Biochemist: Which surface does this nanobody cover on its target, an Hpt domain-containing protein from Pseudodesulfovibrio indicus? Both chains are numbered sequentially, without an antibody scheme.

The target is: MPRIPVTVDPELEPIMARYLDLRRQELIALKAALDKEDYDSVIEFGHTLKGNGSSYGFPRLSELGRELEGAGAARDRDAAIELAGEVGYFLDNVDITFG

The starting nanobody is: QVQLVESGGGLVQAGDSLRVSCAGSGFTFSKNLMGWFRQAPGKEREFVASIAPGGDPLYADSVRGRFTISRDNAESMMYLQMNSLKPEDTAVYYCAALGYRRGGGSSSLGTLYWGQGTQVTVSS

Predicted complex (target, then binder):
Amino acid sequence: MPRIPVTVDPELEPIMARYLDLRRQELIALKAALDKEDYDSVIEFGHTLKGNGSSYGFPRLSELGRELEGAGAARDRDAAIELAGEVGYFLDNVDITFG
Amino acid sequence: QVQLVESGGGLVQAGDSLRVSCAGSGFTFSKNLMGWFRQAPGKEREFVASIAPGGDPLYADSVRGRFTISRDNAESMMYLQMNSLKPEDTAVYYCAALGYRRGGGSSSLGTLYWGQGTQVTVSS
């Protein structure tokens, strides 16, 4: 499996752990929203992820957030499900180096 | 020259509220992840809260529900509203600008700038 490397100053380790944990919790909520066809929540998740991903060192998450926001606005359930899976893959495979 | 200047610290009683502020200059404040850290005597500096350019906050577990971080990008200001203060919150509170370091092959996040700190003392 390809790793997704990110380098972070050691003093920021608690921030990174907290950031990623929240994204994992939000992903669970996103999947529930998709089951209910709650596209307003999909748009909100996408918008928030777009706005915070790059700032925390994860430009891929911002890209996925943008695409999720668009899928939510289009009410495109299949695209949103695929994109949610890509977020999950990222969160499962990101490799943070503290240096 | 980049400057981060904290203000609003002071001595308060347990249970009180206090608001500290950070004024940024010399950089593009609105594009940076901003954060509050704190350091108690004899302890390492620890994360308190951060806020993305768009306003999405992140909190350490010890302050979640009691502290609120906010920013005003137009005025280059960041704030920390601290409610239900405890003696354990006693520390010097530091404003920080976080961001990418150039020259890396992949993402490299670090602390770009620190403020001088403002003392918050919570007595019982």
């Amino acid at each position: 499996m390809p790793r997704i490397p990110v380098t972070v100053d050691p003093e920021l380790e608690p921030i990174m752990a907290r950031y990623l944990d929240l994204r994992r919790q939000e992903l669970i909520a996103l999947k529930a929203a998709l089951d209910k066809e709650d596209y307003d929540s999909v748009i909100e998740f996408g918008h928030t992820l777009k706005g915070n991903g790059s700032s925390y060192g994860f430009p891929r998450l911002s890209e996925l957030g943008r695409e999720l926001e668009g899928a939510g606005a289009a009410r495109d359930r299949d695209a949103a499900i695929e994109l949610a899976g890509e977020v999950g893959y990222f969160l499962d495979n990101v490799d943070i180096t503290f240096g | 020259q980049v400057q981060l200047v904290e203000s609003g610290g002071g001595l308060v009683q347990a249970g009180d509220s206090l608001r500290v502020s950070c004024a940024g200059s010399g950089f593009t404040f609105s594009k940076n992840l901003m954060g509050w850290f704190r350091q108690a005597p004899g302890k390492e500096r620890e994360f308190v809260a951060s806020i993305a350019p768009g306003g999405d906050p992140l909190y350490a577990d010890s302050v979640r529900g009691r502290f609120t971080i906010s920013r005003d990008n137009a005025e280059s200001m960041m704030y920390l509203q601290m409610n239900s203060l405890k003696p354990e919150d006693t520390a010097v509170y530091y404003c920080a600008a976080l961001g990418y370091r150039r020259g890396g092959g992949s993402s490299s996040l670090g602390t770009l700038y620190w403020g001088q700190g403002t003392q918050v003392t919570v007595s019982s």

Structural biologist: It covers the target's short strand from Val6 to Val8, the adjoining Asp9, and helical surfaces from Glu11 to Leu22 and around Asn52 to Tyr56. The binder's CDR3 runs along the strand, while CDR2 and the framework meet the helices. All structures and binding effects here are model predictions, and experiments might show something different.

Biochemist: What does Ser50His + Leu58Val + Tyr59Ala + Thr111Ile do to the binder?

Structural biologist: This candidate scores far below the starting sequence, which remains the parent. In the parent, CDR2 Ser50 hydrogen-bonds to target Tyr56, and Leu58 lies against the target's Ile15, Arg18, Tyr19, Leu22 and Tyr56. Histidine may crowd the site and valine may underfill it, but no reliable pose emerges to check either idea.

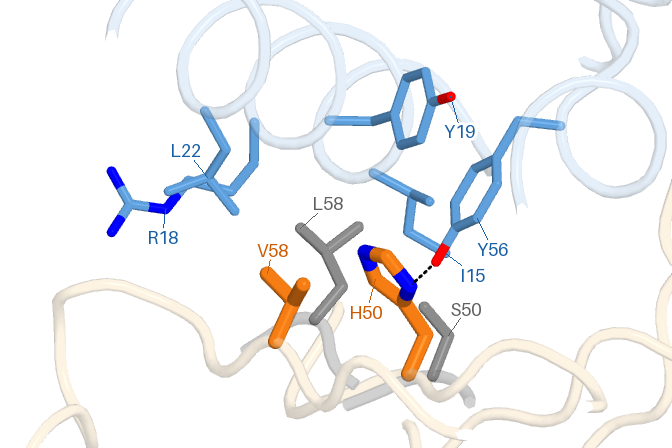
Leu58Val and Ser50His near target Ile15, Arg18, Tyr19, Leu22 and Tyr56, with old side chains gray, new ones orange and target residues blue. Dashes in these pictures mark polar contacts in a single prediction; the description keeps to bonds found in a majority of the models.

Biochemist: How does Ala52Val + Gly54Asn + Ser106Gly fare?

Structural biologist: It scores above the parent sequence and replaces it. In CDR2, Ala52 only grazes the target, whereas Val52 rests against target Asn52, Ser55 and Tyr56. Binder Asn54 brushes target Gly51, and CDR3 position 106 loses a faint contact with target Pro5. Better filling by valine is plausible, though the changes arrive together.

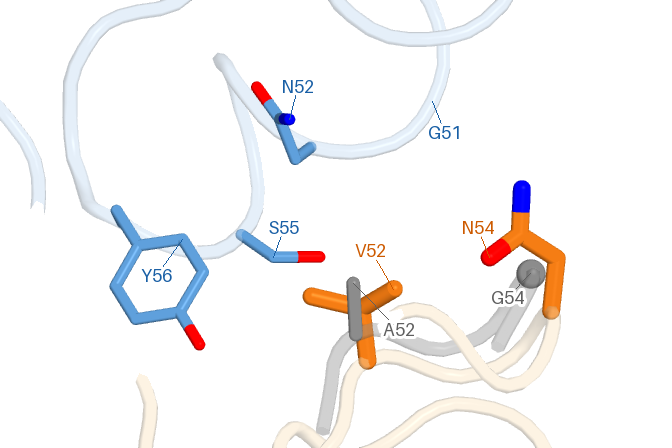
Ala52Val and Gly54Asn beside target Gly51, Asn52, Ser55 and Tyr56.

Biochemist: And Asp56Leu + Gly110Phe + Thr111Arg?

Structural biologist: That is far inferior by the score. Leucine at CDR2 position 56 cannot keep aspartate's hydrogen bond to target Asn52. In CDR3, Phe110 reaches target Leu12, Tyr56 and Gly57, and Arg111 forms a salt bridge with target Asp9. But the pose shifts, and binder Leu109 loses target Leu12, Met16 and its backbone bond to Asp9. The new contacts may come at its expense.

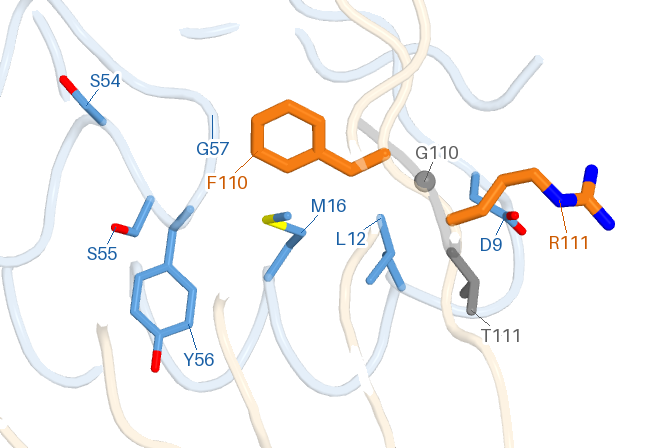
Gly110Phe and Thr111Arg with target Asp9, Leu12, Met16 and Ser54 to Gly57.

Biochemist: What about Ser50Asn + Leu98Pro?

Structural biologist: The pair scores far below the parent sequence, with no dependable pose. Asparagine is polar but larger than the serine that bonds to target Tyr56. Proline replaces a leucine touching target Leu12 and could distort the base of CDR3. Either might be responsible.

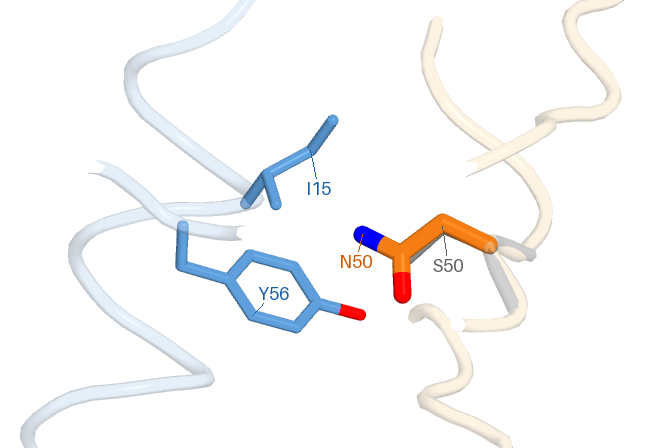
Ser50Asn, laid onto the earlier design's pose, near target Ile15 and Tyr56.

Biochemist: Where does Ser108Thr + Thr111Ile land?

Structural biologist: Above the parent sequence by the score, so both CDR3 changes stay. Thr108 extends serine's contact with target Thr7 to Val8. Ile111 trades hydrogen bonds with target Asp9 and Glu11 for packing against Leu12, and binder Tyr100 gains a bond to the backbone of target Ser54. Covering hydrophobic Leu12 may repay the lost polar contacts. Evidently the first candidate's Thr111Ile is tolerable in this setting.

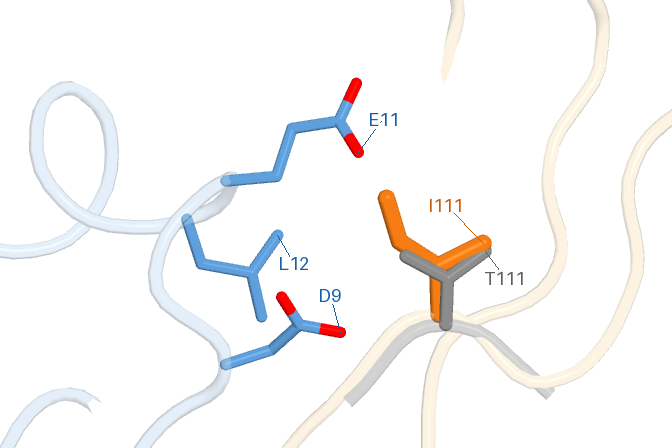
Thr111Ile beside target Asp9, Glu11 and Leu12.

Biochemist: What does Leu98Ile do alone?

Structural biologist: It is superior by the score and joins the parent sequence. Either isomer touches target Leu12, so the branched isoleucine may act by repositioning CDR3. Binder Tyr100 now meets target Val6 and binder Ser107 pairs its backbone with target Thr7, while binder Thr108 lets go of the strand.

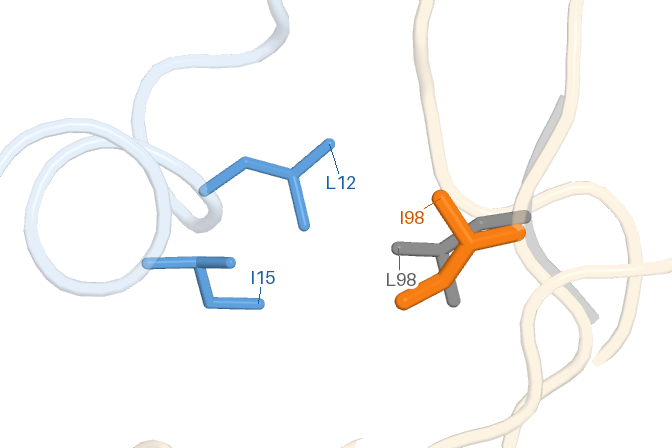
Leu98Ile near target Leu12 and Ile15.

Biochemist: How about Val52Ala + Ser107Gly + Gly110Lys + Leu112Gln?

Structural biologist: This one scores below the parent sequence. Binder Ala52 keeps target Asn52 but loses Ser55 and Tyr56, consistent with valine fitting better. Gly107 keeps its backbone bond to target Thr7 but gives up Val6. Lys110 hardly reaches the target, and position 112 has no lasting contact either way.

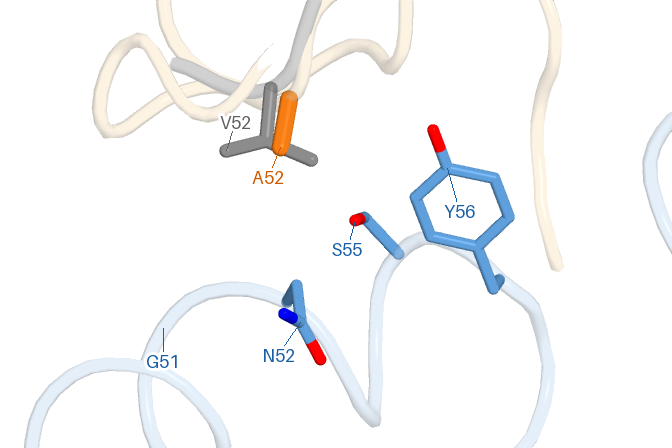
Val52Ala beside target Gly51, Asn52, Ser55 and Tyr56.

Biochemist: And Ser107Gly by itself?

Structural biologist: By the score it is inferior, so serine stays for now. Ser107 lies against target Val6 and bonds to the backbone of Thr7, whereas glycine merely skims Thr7. Binder Tyr100 also loses target Val6. A more flexible loop may hold the strand less well here.

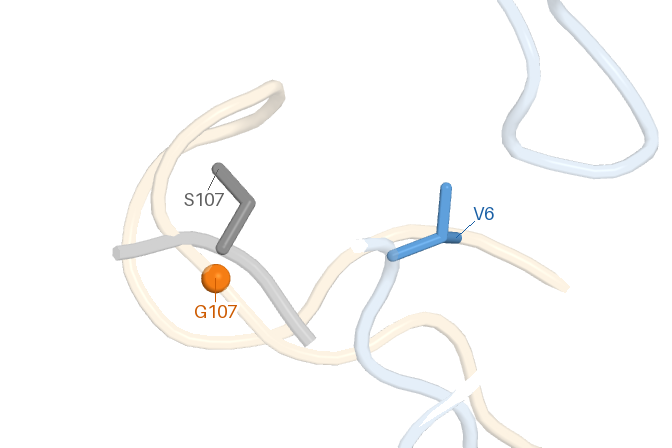
Ser107Gly next to target Val6.

Biochemist: What happens with Asn32Tyr + Gly99Leu + Ser107Gly + Gly110Arg?

Structural biologist: The combination scores above the parent sequence and takes its place. Where Gly110 made little contact, Arg110 forms a salt bridge with target Asp9 and a hydrogen bond to the backbone of target Gly99, while binder Arg101 gives up its own bridge to Asp9. Gly107 now pairs with the backbone of target Pro5 as well as Thr7. Binder positions 32 and 99 make no steady contact before or after. Arginine is a tempting explanation but is not isolated, and the effect of Gly107 seems to depend on its surroundings.

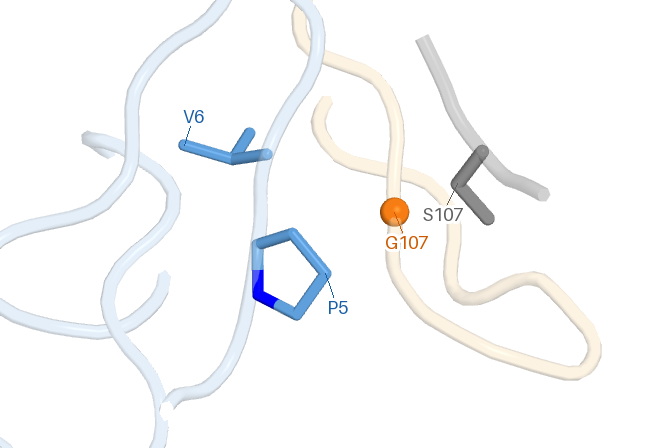
Ser107Gly with target Pro5 and Val6.

Biochemist: What comes of Ser50Arg + Asn54Arg?

Structural biologist: It scores far below the parent sequence and yields no trustworthy pose. Binder Asn54 only brushes target Gly51, whereas Ser50 bonds to target Tyr56. I suspect that a long, charged arginine does not fit in place of that serine.

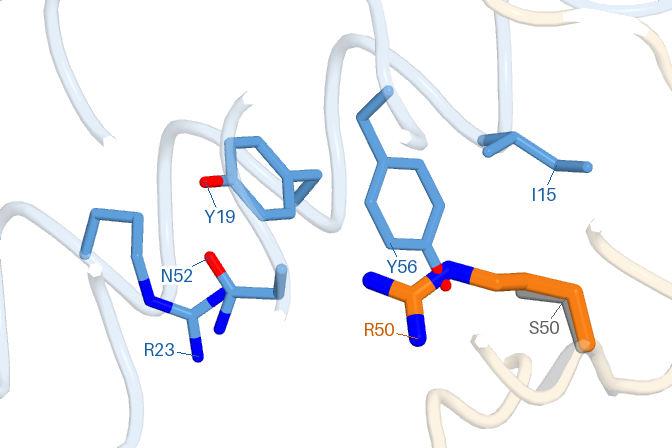
Ser50Arg, laid onto the earlier design's pose, among target Ile15, Tyr19, Arg23, Asn52 and Tyr56.

Biochemist: And Ser50Phe + Gly106Asn + Gly107Val?

Structural biologist: The score puts it far below the parent sequence. Phe50 swaps the hydrogen bond for packing on target Ile15 and Tyr56, while binder Leu33 in CDR1 loses target Ser55 and Tyr56. The ring may push its neighbours away. Asn106 stays peripheral, and Val107 keeps the backbone pairing and adds target Ile4, Val6 and Gly57, without rescuing the candidate.

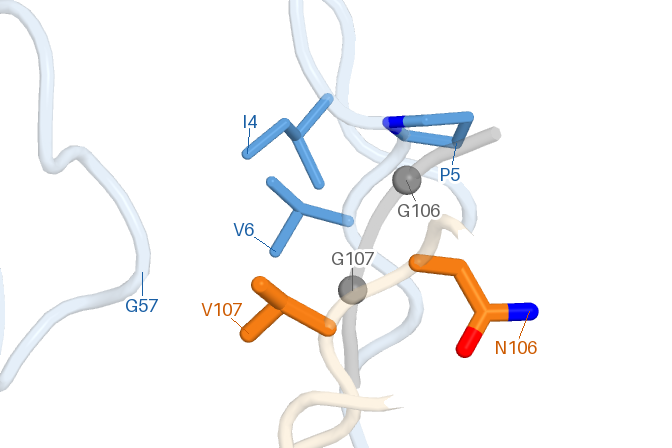
Gly107Val and Gly106Asn along target Ile4, Pro5, Val6 and Gly57.

Biochemist: How does Leu33His + Val52Thr + Ile98Trp + Leu109Asn compare?

Structural biologist: It is far inferior by the score. Leu109 bonds to the backbone of target Thr7 and Asp9 and nestles among Val8, Leu12, Met16 and Tyr56, but polar Asn109 keeps none of this, probably the main cost. Binder Thr52 retains only target Tyr56. His33 adds a bond to the backbone of target Ser55 and Trp98 reaches target Ile15, apparently too little to compensate.

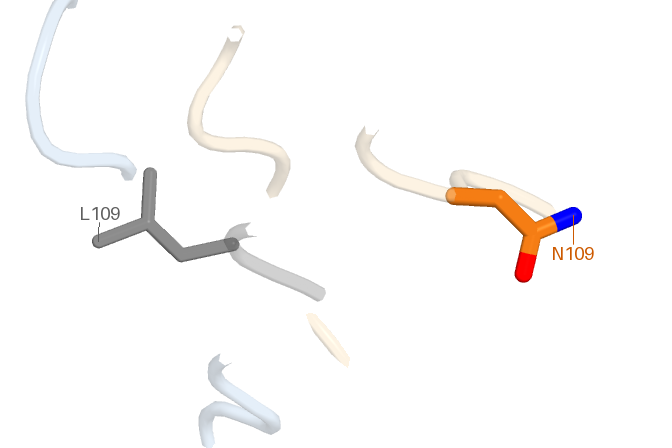
Leu109Asn, with the old binder laid onto the new pose and no target residue close enough to draw.

Biochemist: What about Ser50Leu + Tyr59Ile + Gly107Ser + Thr108Asp?

Structural biologist: It scores far below the parent sequence. Leu50, like phenylalanine, touches target Ile15 and Tyr56 without the hydrogen bond, and binder Leu33 again loses target Tyr56. Ile59 preserves the bond to target Arg18, which uses the binder's backbone. Ser107 loses its pairing with target Pro5, while Asp108 leans on target Thr7. Position 50 is again a suspect.

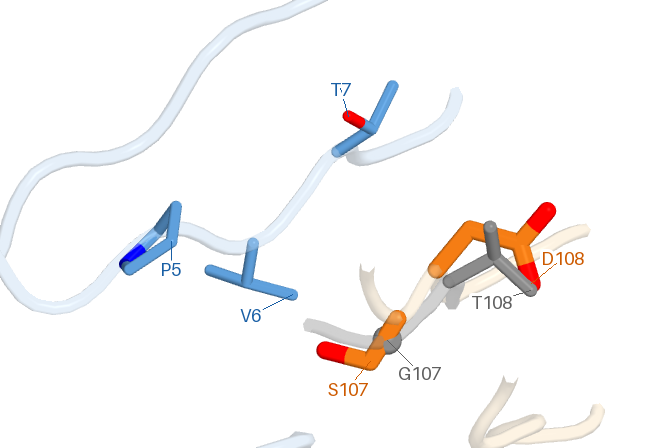
Gly107Ser and Thr108Asp along target Pro5, Val6 and Thr7.

Biochemist: And Leu33Tyr + Gly107Phe?

Structural biologist: By the score, the pair is far inferior. Tyr33 exchanges leucine's packing on target Ser55 and Tyr56 for a bond to the Ser55 backbone. Phe107 keeps its strand pairing and reaches target Val6 and Ser55 to Gly57. Meanwhile binder Ser50 loses its hydrogen bond and Val52 loses target Asn52 and Ser55, suggesting that the rings displace CDR2.

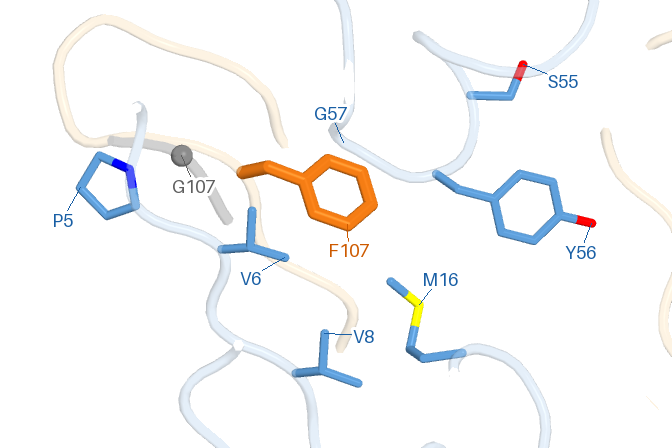
Gly107Phe with target Pro5, Val6, Val8, Met16, Ser55, Tyr56 and Gly57.

Biochemist: What does Gly106Ser do?

Structural biologist: It scores about level with the parent sequence, which keeps glycine. Either residue only grazes target Pro5, so the earlier Ser106Gly probably contributed little.

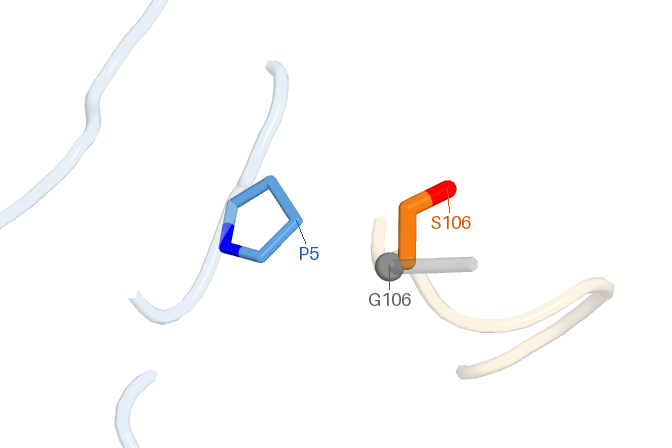
Gly106Ser beside target Pro5.

Biochemist: How does Asp56Thr + Tyr59Glu + Leu109Met + Arg110Tyr fare?

Structural biologist: This candidate scores far below the parent sequence. Thr56 loses the bond to target Asn52, though Glu59 keeps the backbone bond to target Arg18. Met109, although hydrophobic, leaves leucine's site. Tyr110 abandons the salt bridge with target Asp9 for target Val6, Val8, Tyr56 and Gly57, and binder Tyr100 loses its packing. CDR3 appears to settle into a less favorable arrangement.

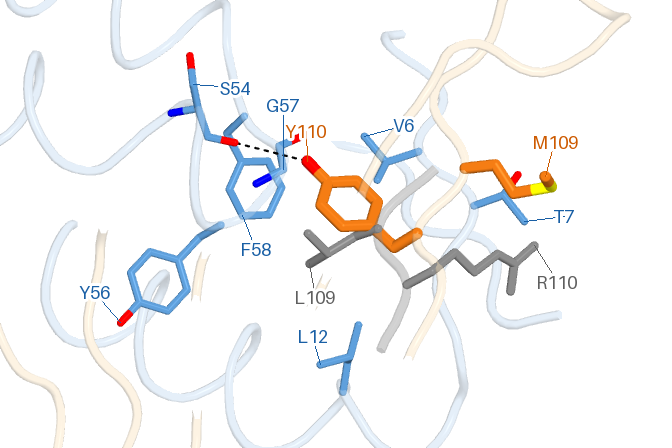
Arg110Tyr and Leu109Met with target Val6, Thr7, Leu12, Ser54, Tyr56, Gly57 and Phe58.

Biochemist: Which design is best overall?

Structural biologist: The one carrying Asn32Tyr + Ala52Val + Gly54Asn + Leu98Ile + Gly99Leu + Ser106Gly + Ser107Gly + Ser108Thr + Gly110Arg + Thr111Ile. It scores far above the start, and its interface is predicted with confidence.

Its sequence is: QVQLVESGGGLVQAGDSLRVSCAGSGFTFSKYLMGWFRQAPGKEREFVASIVPNGDPLYADSVRGRFTISRDNAESMMYLQMNSLKPEDTAVYYCAAILYRRGGGGGTLRILYWGQGTQVTVSS

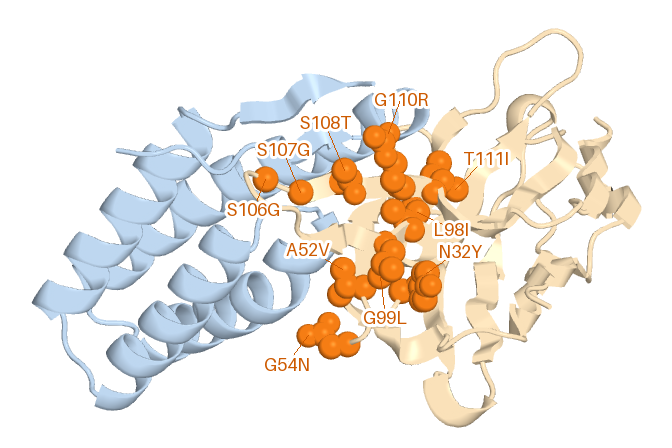
The final complex, with the target pale blue, the binder pale orange and side chains that differ from the start as orange spheres.

Biochemist: So what does this target want from a binder?

Structural biologist: The predictions favor a CDR3 whose backbone pairs with the target strand at binder positions 107 and 109, with Leu109 filling the hydrophobic patch of target Val8, Leu12, Met16 and Tyr56. They favor isoleucines at 98 and 111 against target Leu12, Tyr100 over target Val6, Gly57 and Pro59, and arginine at 110 facing target Asp9.

Along the helices, they favor the small hydroxyl of binder Ser50 for target Tyr56, compact hydrophobic packing from binder Leu33, Val52 and Leu58, and binder Asp56 bonding to target Asn52. Framework Arg45 and Asp61 pair with target Glu11 and Arg18, though neither is varied.

Most of these preferences are inferred from grouped changes. With that caution, the predictions argue against anything larger than serine at 50, replacing Leu109 or Asp56, and aromatic rings at 33, 107 or 110, whose new contacts come with the loss of established ones.